The target is gamma-glutamylcyclotransferase from Paenibacillus, and the binder is a 117-residue nanobody.

Target sequence: MISVFVYGTLLVGESNHYVVEPYLLSVTTGAVRGSLYQVGDYPALALPAEPDDERIVIGEWLKVTEEGLSAMDILEDYYGPGQTNEYERVWIRDRNGLHEGWVYIWTDVSGLTEITSGSWKAR

Starting nanobody: QLQLVESGGGLVQAGGSLRLSCTASGSASQMGWFRQGPGKEREFVAVINVKNGYTYYVDSVKGRFTISRDNAKNTLYLQMNSLKSEDTAVYYCAAKEYGTKEWFQYWGKGTRVTVSS

Folding the sequences together gives this model.
Amino acid sequence: MISVFVYGTLLVGESNHYVVEPYLLSVTTGAVRGSLYQVGDYPALALPAEPDDERIVIGEWLKVTEEGLSAMDILEDYYGPGQTNEYERVWIRDRNGLHEGWVYIWTDVSGLTEITSGSWKAR
Amino acid sequence: QLQLVESGGGLVQAGGSLRLSCTASGSASQMGWFRQGPGKEREFVAVINVKNGYTYYVDSVKGRFTISRDNAKNTLYLQMNSLKSEDTAVYYCAAKEYGTKEWFQYWGKGTRVTVSS
């Protein structure tokens, strides 16, 4: 079983959720430290810039099979460490300390408009 | 409109091998093979990034199937070794654009593979 934090088009009810649905074992709401940015019709998450950055991104923990993780990698154009990737895939923990797993992020959000609510659904 | 045409399917005995081919009328950022077995949903089998050659495989075919591409011929291949009856399916070639946040958009009509015991 593999846990992935999602915060955009892969959320339950969003446009790309169907991509992972065949591989989905469970869904739990969650929140991580970070900030959320508009990238056209989808968002990007940036990790905290400094230790005292307390901004929060709201999302869901998806528990999936290995095939589910592969499908998400394909969708997010993540091809592995050191490759030319649109999103990078990193390890993160929920603010509640009860969940940890993968998340897709951007390392450079310069020039993008922040989604200050921290929530794609509430944007 | 990208067109994809599969070939190479057929009847093969368990333990045997087949090589599927897919000719494409143009380029895509990712290409792959999907399959749909009797009474099952379509599933991905193998995907290759056209630029850097990075590959993904579903676990059930790892070590037995190999995806590859001939850039000069614009042709995608699936080498299927050690075939099992559960590999019986219609196999589809598919293609996806880089950075669209959309799943595979272009599909061939499929080629049937039947593995007999």
């Amino acid at each position: 079983m593999i846990s992935v934090f999602v915060y955009g088009t892969l959320l339950v009810g969003e446009s790309n959720h169907y991509v992972v649905e065949p591989y989905l074992l469970s869904v739990t709401t969650g929140a991580v430290r970070g900030s959320l940015y508009q990238v056209g019709d989808y968002p990007a998450l940036a990790l905290p810039a400094e230790p005292d950055d307390e901004r929060i991104v709201i999302g869901e923990w998806l528990k999936v099979t290995e095939e589910g993780l592969s499908a998400m990698d394909i969708l997010e154009d993540y091809y592995g460490p050191g490759q030319t990737n649109e999103y990078e895939r990193v390890w993160i923990r929920d603010r509640n300390g009860l969940h940890e797993g993968w998340v897709y992020i951007w390392t450079d959000v310069s020039g993008l408009t922040e989604i200050t609510s921290g929530s794609w659904k509430a944007r | 409109q990208l067109q994809l045409v599969e070939s190479g399917g057929g009847l093969v005995q368990a333990g045997g091998s087949l090589r599927l081919s897919c000719t494409a009328s143009g380029s895509a950022s990712q290409m792959g093979w999907f399959r749909q077995g009797p009474g099952k949903e379509r599933e991905f089998v193998a995907v290759i990034n056209v630029k850097n050659g990075y590959t993904y495989y579903v676990d059930s075919v790892k070590g037995r199937f190999t995806i590859s591409r001939d850039n000069a011929k614009n042709t995608l291949y699936l080498q299927m070794n050690s075939l099992k009856s559960e590999d019986t399916a219609v196999y589809y070639c598919a293609a996806k654009e880089y950075g669209t946040k959309e799943w595979f958009q272009y599909w061939g009509k499929g080629t049937r593979v039947t593995v007999s015991s």

The site centers on a target helix bearing S70, D73, I74, L75 and E76, and the following loop with D77 and Y79. Numbering runs sequentially along each chain, with no antibody scheme. All structures and binding outcomes here are computed predictions, not laboratory measurements. Mutations are always in the binder, and each variant is compared with the baseline, the best design so far.

## Variant 1: S29Y+Y54N

Binder S29 has no stable contact, while Y54 rests against target Y79. The pair ranks better and becomes the baseline. Y29 now touches and hydrogen-bonds to target D77, and N54 keeps Y79 while bonding to the target's T84 backbone. Either addition could explain the gain.

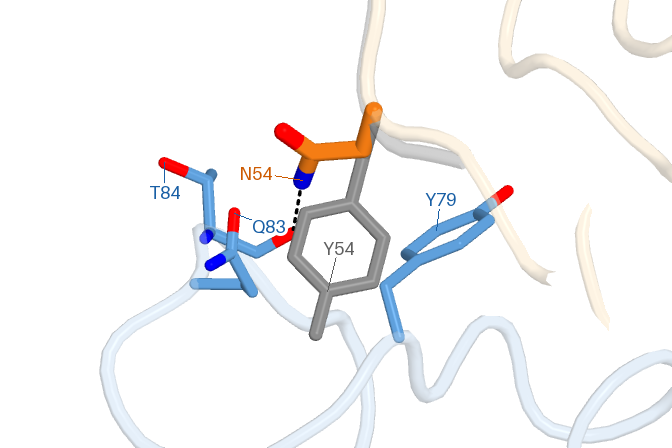
Y54N near target Y79, Q83 and T84, with the old binder laid onto the new pose (old side chain gray, new orange, target blue). Each close-up shows one of several predicted models, with close polar atoms joined by dashes; some don't hold up in repeat predictions, and the text doesn't count them.

## Variant 2: N54S

Binder N54 contacts target Y79 and the T84 backbone. Serine is computed to be favorable and is carried forward. It keeps Y79 but drops the hydrogen bond, while binder N52 settles against target T84. That bond seems dispensable, and a smaller residue may let the loop sit closer.

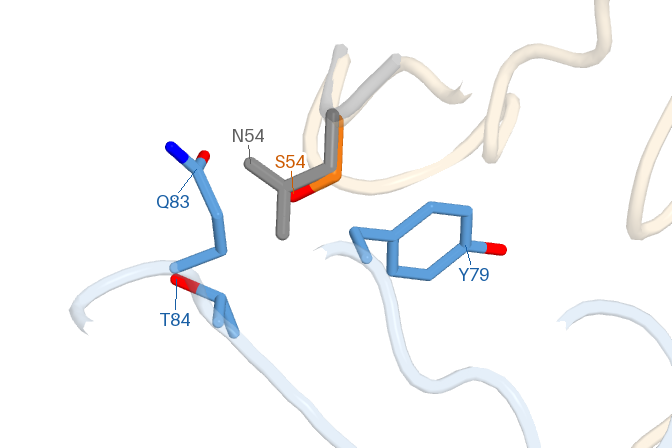
N54S beside target Y79, Q83 and T84.

## Variant 3: Y56L+K101R

Binder Y56 hydrogen-bonds to target S70 and D73, and K101 forms a salt bridge with target E76 beside Y42 and Y87. This variant ranks worse. Arginine keeps the bridge and adds one to target E86 but loses Y87, while leucine cannot make tyrosine's hydrogen bonds. Either loss may outweigh the extra charge pairing.

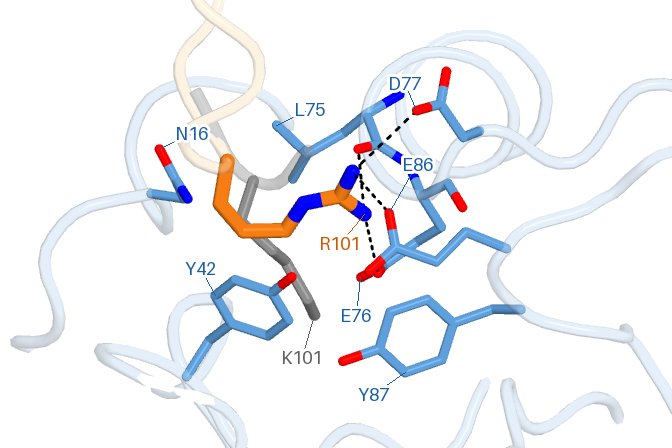
K101R among target N16, Y42, E76, E86 and Y87.

## Variant 4: V47E

Binder V47 lies against target I74. The mutation is computed to be unfavorable. Glutamate hydrogen-bonds to target Y79 but sits near D77, which binder Y29 no longer touches. Trading a hydrophobic contact for charge repulsion is the likely cost.

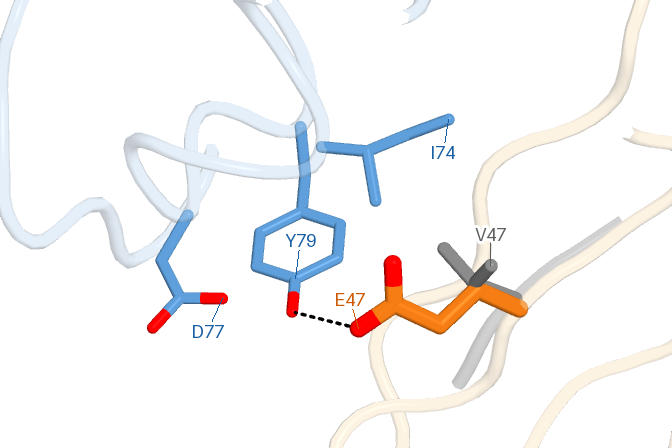
V47E with target I74, D77 and Y79.

## Variant 5: Y56I+F104V

Binder Y56 spans target S70, D73 and Y79, and F104 touches target I74. Together the mutations rank far worse. Isoleucine retains packing without the hydrogen bonds, and valine makes no lasting target contact. Both smaller side chains probably leave gaps, though their effects cannot be separated.

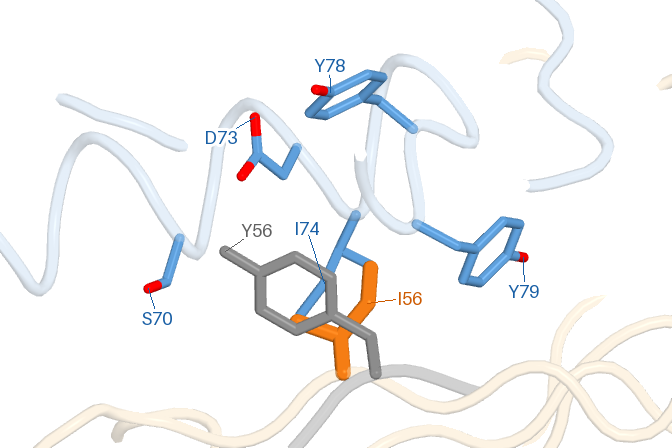
Y56I facing target S70, D73, I74 and Y79.

## Variant 6: K96F+K101A

Binder K96 hydrogen-bonds to the target's I74 backbone, and K101 pairs with target E76. Replacing both is computed to be strongly unfavorable. No reliable pose emerges, so new contacts are unknown. Removing two positive charges from an interface with an acidic surface is a plausible cause.

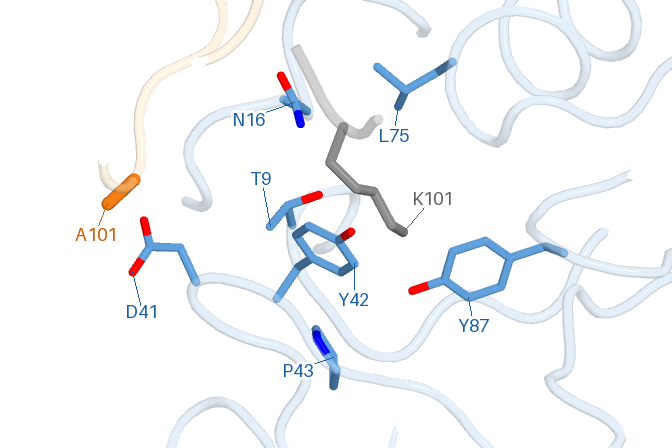
K101A, overlaid on the earlier pose, near target N16, Y42, L75 and Y87.

## Variant 7: Y56E+T100A

Binder Y56 bonds to target S70 and D73, while T100 bonds to target D77 and touches E76, E86 and Y87. The result ranks far worse, and the binder cannot be placed with confidence. Glutamate may repel target D73, and alanine lacks threonine's hydroxyl.

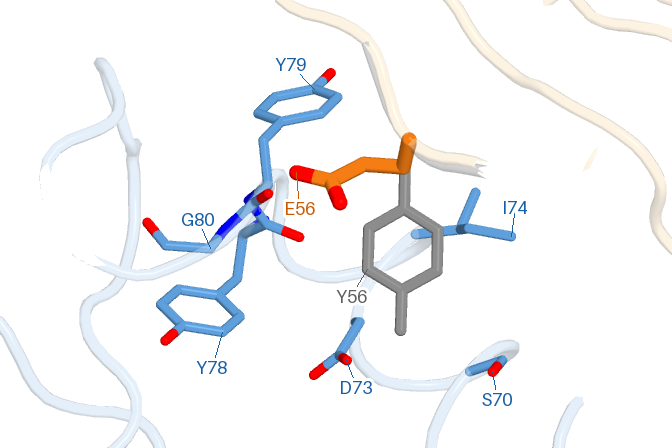
Y56E, overlaid on the earlier pose, near target S70, D73 and Y79.

## Variant 8: V47L

Binder V47 makes a nonpolar contact with target I74. With leucine the ranking is essentially unchanged, so valine stays. L47 reaches both I74 and Y79 on the target, while binder N52 loses target T84. The position appears to accept extra bulk more readily than a negative charge.

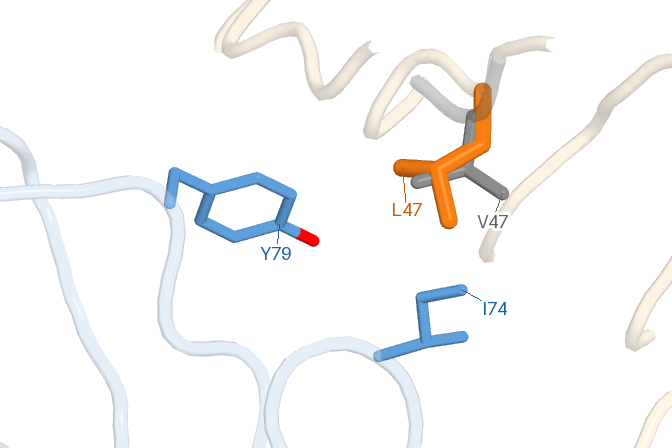
V47L next to target I74 and Y79.

## Variant 9: K96F

Binder K96 donates a hydrogen bond to the target's I74 backbone. Phenylalanine alone ranks far worse and yields no trustworthy pose. It may crowd the interface as well as remove a charge. This mutation could account for variant 6 by itself, leaving the effect of K101A unknown.

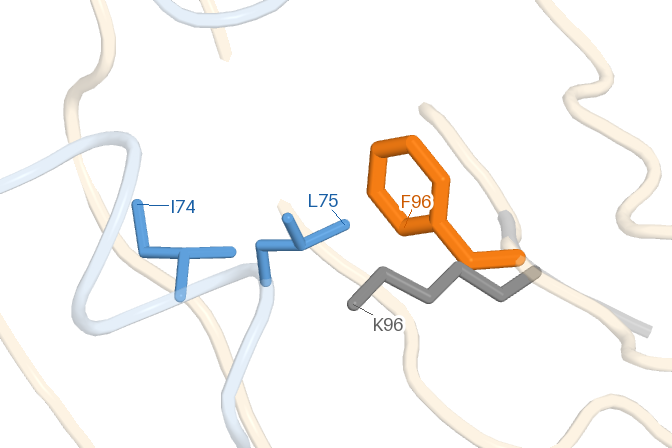
K96F, overlaid on the earlier pose, beside target I74 and L75.

## Variant 10: S54F+K101D

Binder S54 touches target Y79, and K101 bridges to target E76. The combination is computed to be highly unfavorable. F54 still meets Y79, while D101 hydrogen-bonds to target T9 and N16 but puts a negative charge near E76. The charge reversal is the likelier culprit, although bulk at 54 may contribute.

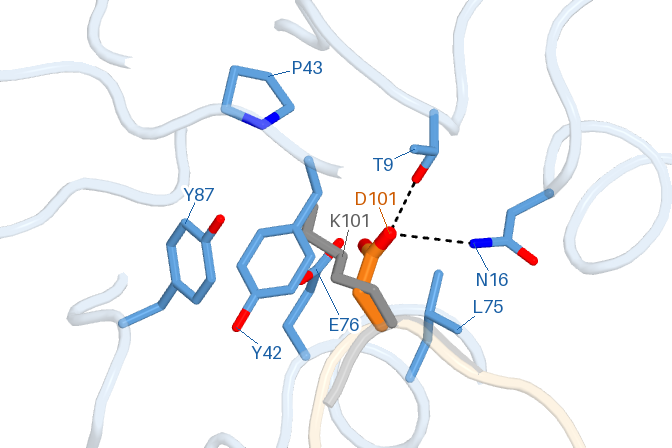
K101D among target T9, N16, Y42 and E76.

## Variant 11: F104E

The ring of binder F104 sits against target I74. Glutamate ranks far worse, with no dependable model of the complex. A carboxylate is presumably a poor partner for isoleucine, especially with target acids nearby.

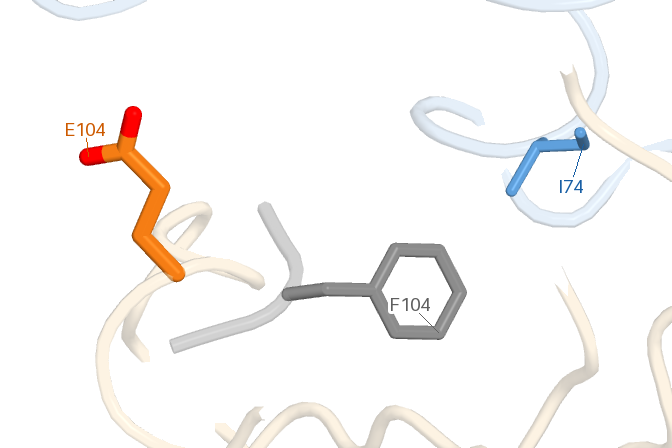
F104E, overlaid on the earlier pose, next to target I74.

## Variant 12: Q30R+K51D

Binder Q30 hydrogen-bonds to target D77 and Y79, whereas K51 has no consistent partner. This pair ranks better and is the new baseline. R30 forms a salt bridge with target D77, lies against I74 and bonds to its backbone, a role binder K96 gives up. Binder T100 also lets go of target E76 and D77. Since D51 makes no stable contact, arginine is the likelier contributor, but it is not tested alone.

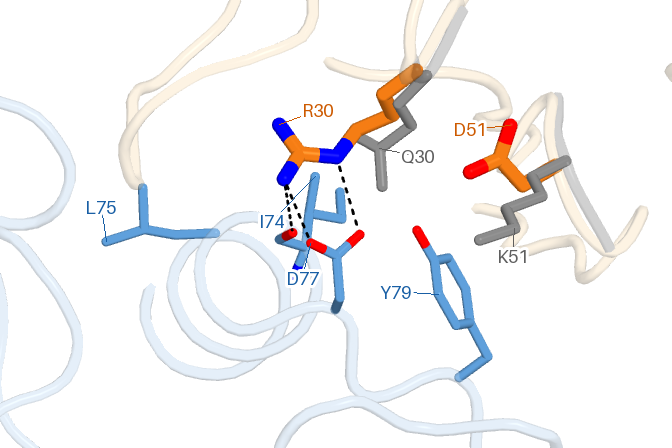
Q30R+K51D with target I74, L75, D77 and Y79.

## Variant 13: Y29V+K101R

Binder Y29 bonds to target D77, and K101 engages target E76 and Y87. The variant ranks far worse. Valine loses D77, and arginine pairs with target E86 at the expense of E76 and Y87. Positive charge alone may not reproduce lysine's fit, though losing Y29 could matter as much.

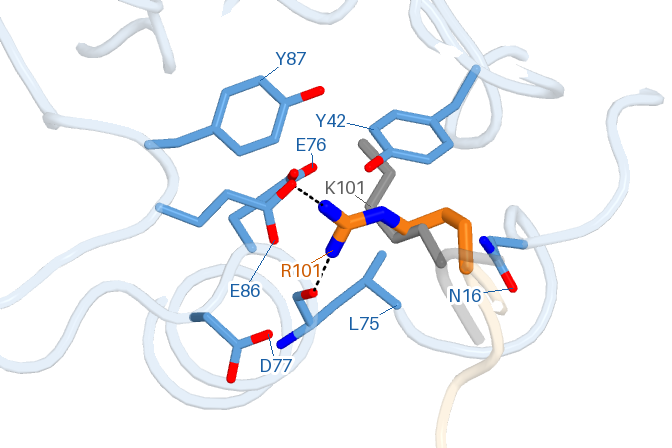
K101R near target Y42, E76, E86 and Y87.

## Variant 14: E102Q

Binder E102 only grazes target N16 and L75. Glutamine is computed to be unfavorable. Its own contacts are just as faint and do not explain the result. Binder R30 loses its hold on target I74, suggesting an indirect effect.

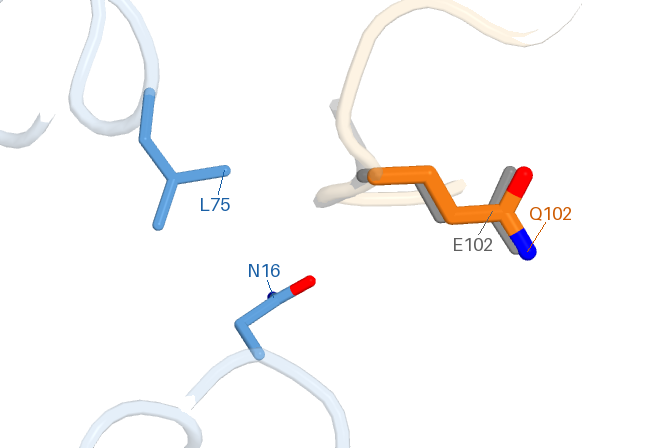
E102Q beside target N16 and L75.

## Variant 15: S54D+E102D

Binder S54 rests on target Y79, and E102 skims target N16 and L75. With two aspartates, the design ranks far worse. Both keep similar contacts, but binder N52 loses target T84 and binder Y56 its bond to S70. Added negative charge at 54 or shorter reach at 102 might be responsible.

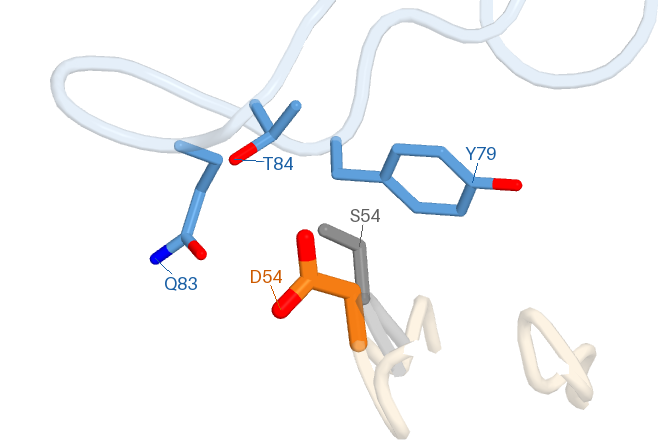
S54D near target Y79, Q83 and T84.

## Variant 16: Y56A+E102R

Binder Y56 covers target S70, D73, I74 and Y79, while E102 lies at the fringe near target N16 and L75. These mutations are computed to be strongly unfavorable. Alanine merely brushes Y79, arginine gains nothing, and binder Y29 loses target D77. Removing tyrosine's broad contact probably explains part of the drop.

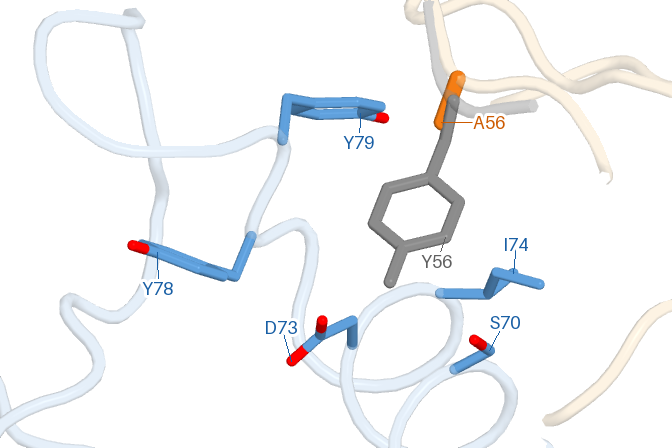
Y56A opposite target S70, D73, I74 and Y79.

## Variant 17: T100M+K101S

Binder T100 lightly touches target D41 and Y42, and K101 contacts target N16, Y42, L75, E76 and Y87. The pair ranks far worse, and its pose is too uncertain to read. Serine cannot form lysine's salt bridge, and methionine may crowd the loop.

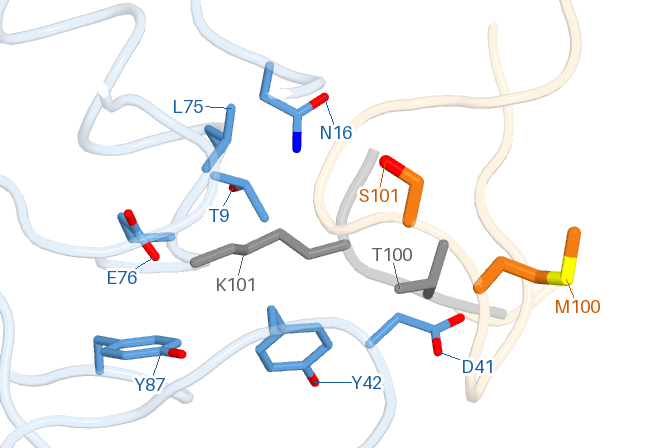
T100M+K101S, overlaid on the earlier pose, near target D41, Y42, E76 and Y87.

## Variant 18: F104W

Binder F104 helps cover target I74. Tryptophan is computed to be very unfavorable. It still meets I74, but binder V47 no longer does, and binder N52 loses target T84. The larger ring may wedge the surfaces apart.

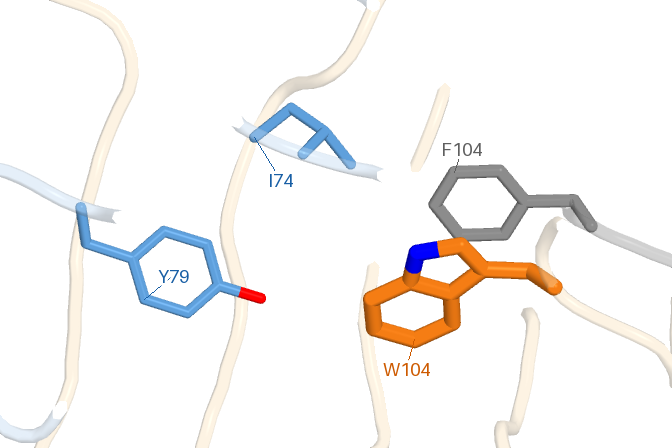
F104W with target I74 and Y79.

## Variant 19: T100F

Binder T100 has only glancing contact with target D41 and Y42. Phenylalanine ranks far worse. The ring finds no firm partner, while binder Y29 loses target D77 and binder R30 its bond to the I74 backbone. Bulk here probably shifts how the binder sits.

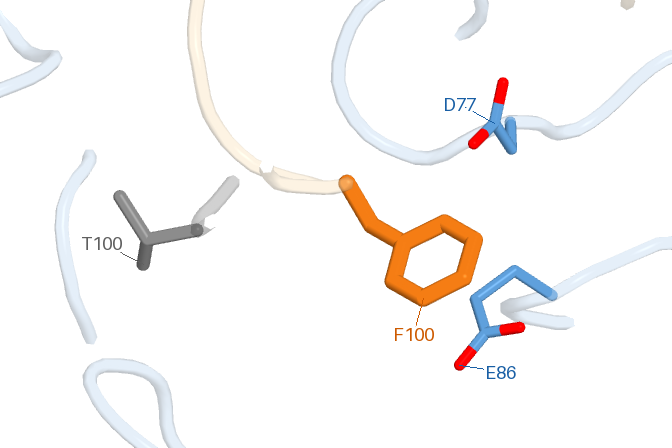
T100F near target D77 and E86, with the old binder laid onto the new pose.

## The final design and what the target wants

The best design is variant 12, carrying S29Y+Q30R+K51D+Y54S relative to the start. It ranks far better than the starting nanobody, and its interface is predicted with confidence.

Final sequence: QLQLVESGGGLVQAGGSLRLSCTASGSAYRMGWFRQGPGKEREFVAVINVDNGSTYYVDSVKGRFTISRDNAKNTLYLQMNSLKSEDTAVYYCAAKEYGTKEWFQYWGKGTRVTVSS

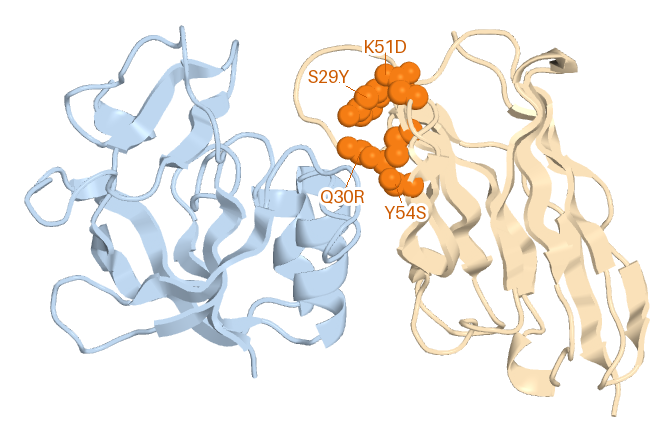
The final complex, with the target pale blue, the binder pale orange and the side chains changed from the start as orange spheres.

The predictions favor a hydrophobic cluster around target I74, supplied by binder F44, V47, W103 and F104. Position 47 takes valine or leucine, while 104 prefers phenylalanine to either glutamate or the larger tryptophan.

Around that cluster, they favor positive charges and hydrogen-bond donors facing the target's acids: binder Y29 and R30 at target D77, binder K101 at E76, and binder Y56 at D73 and nearby S70. These positions change only alongside others, so their individual importance is inferred. A small serine suits binder position 54, beside target Y79.

The predictions argue against acids at binder positions 47 and 104, phenylalanine at 96 or 100, and glutamine at 102. Binder K96, T100 and E102 make little direct contact in the final model, yet replacing each ranks worse, so a residue at the edge of an interface is not necessarily free to change.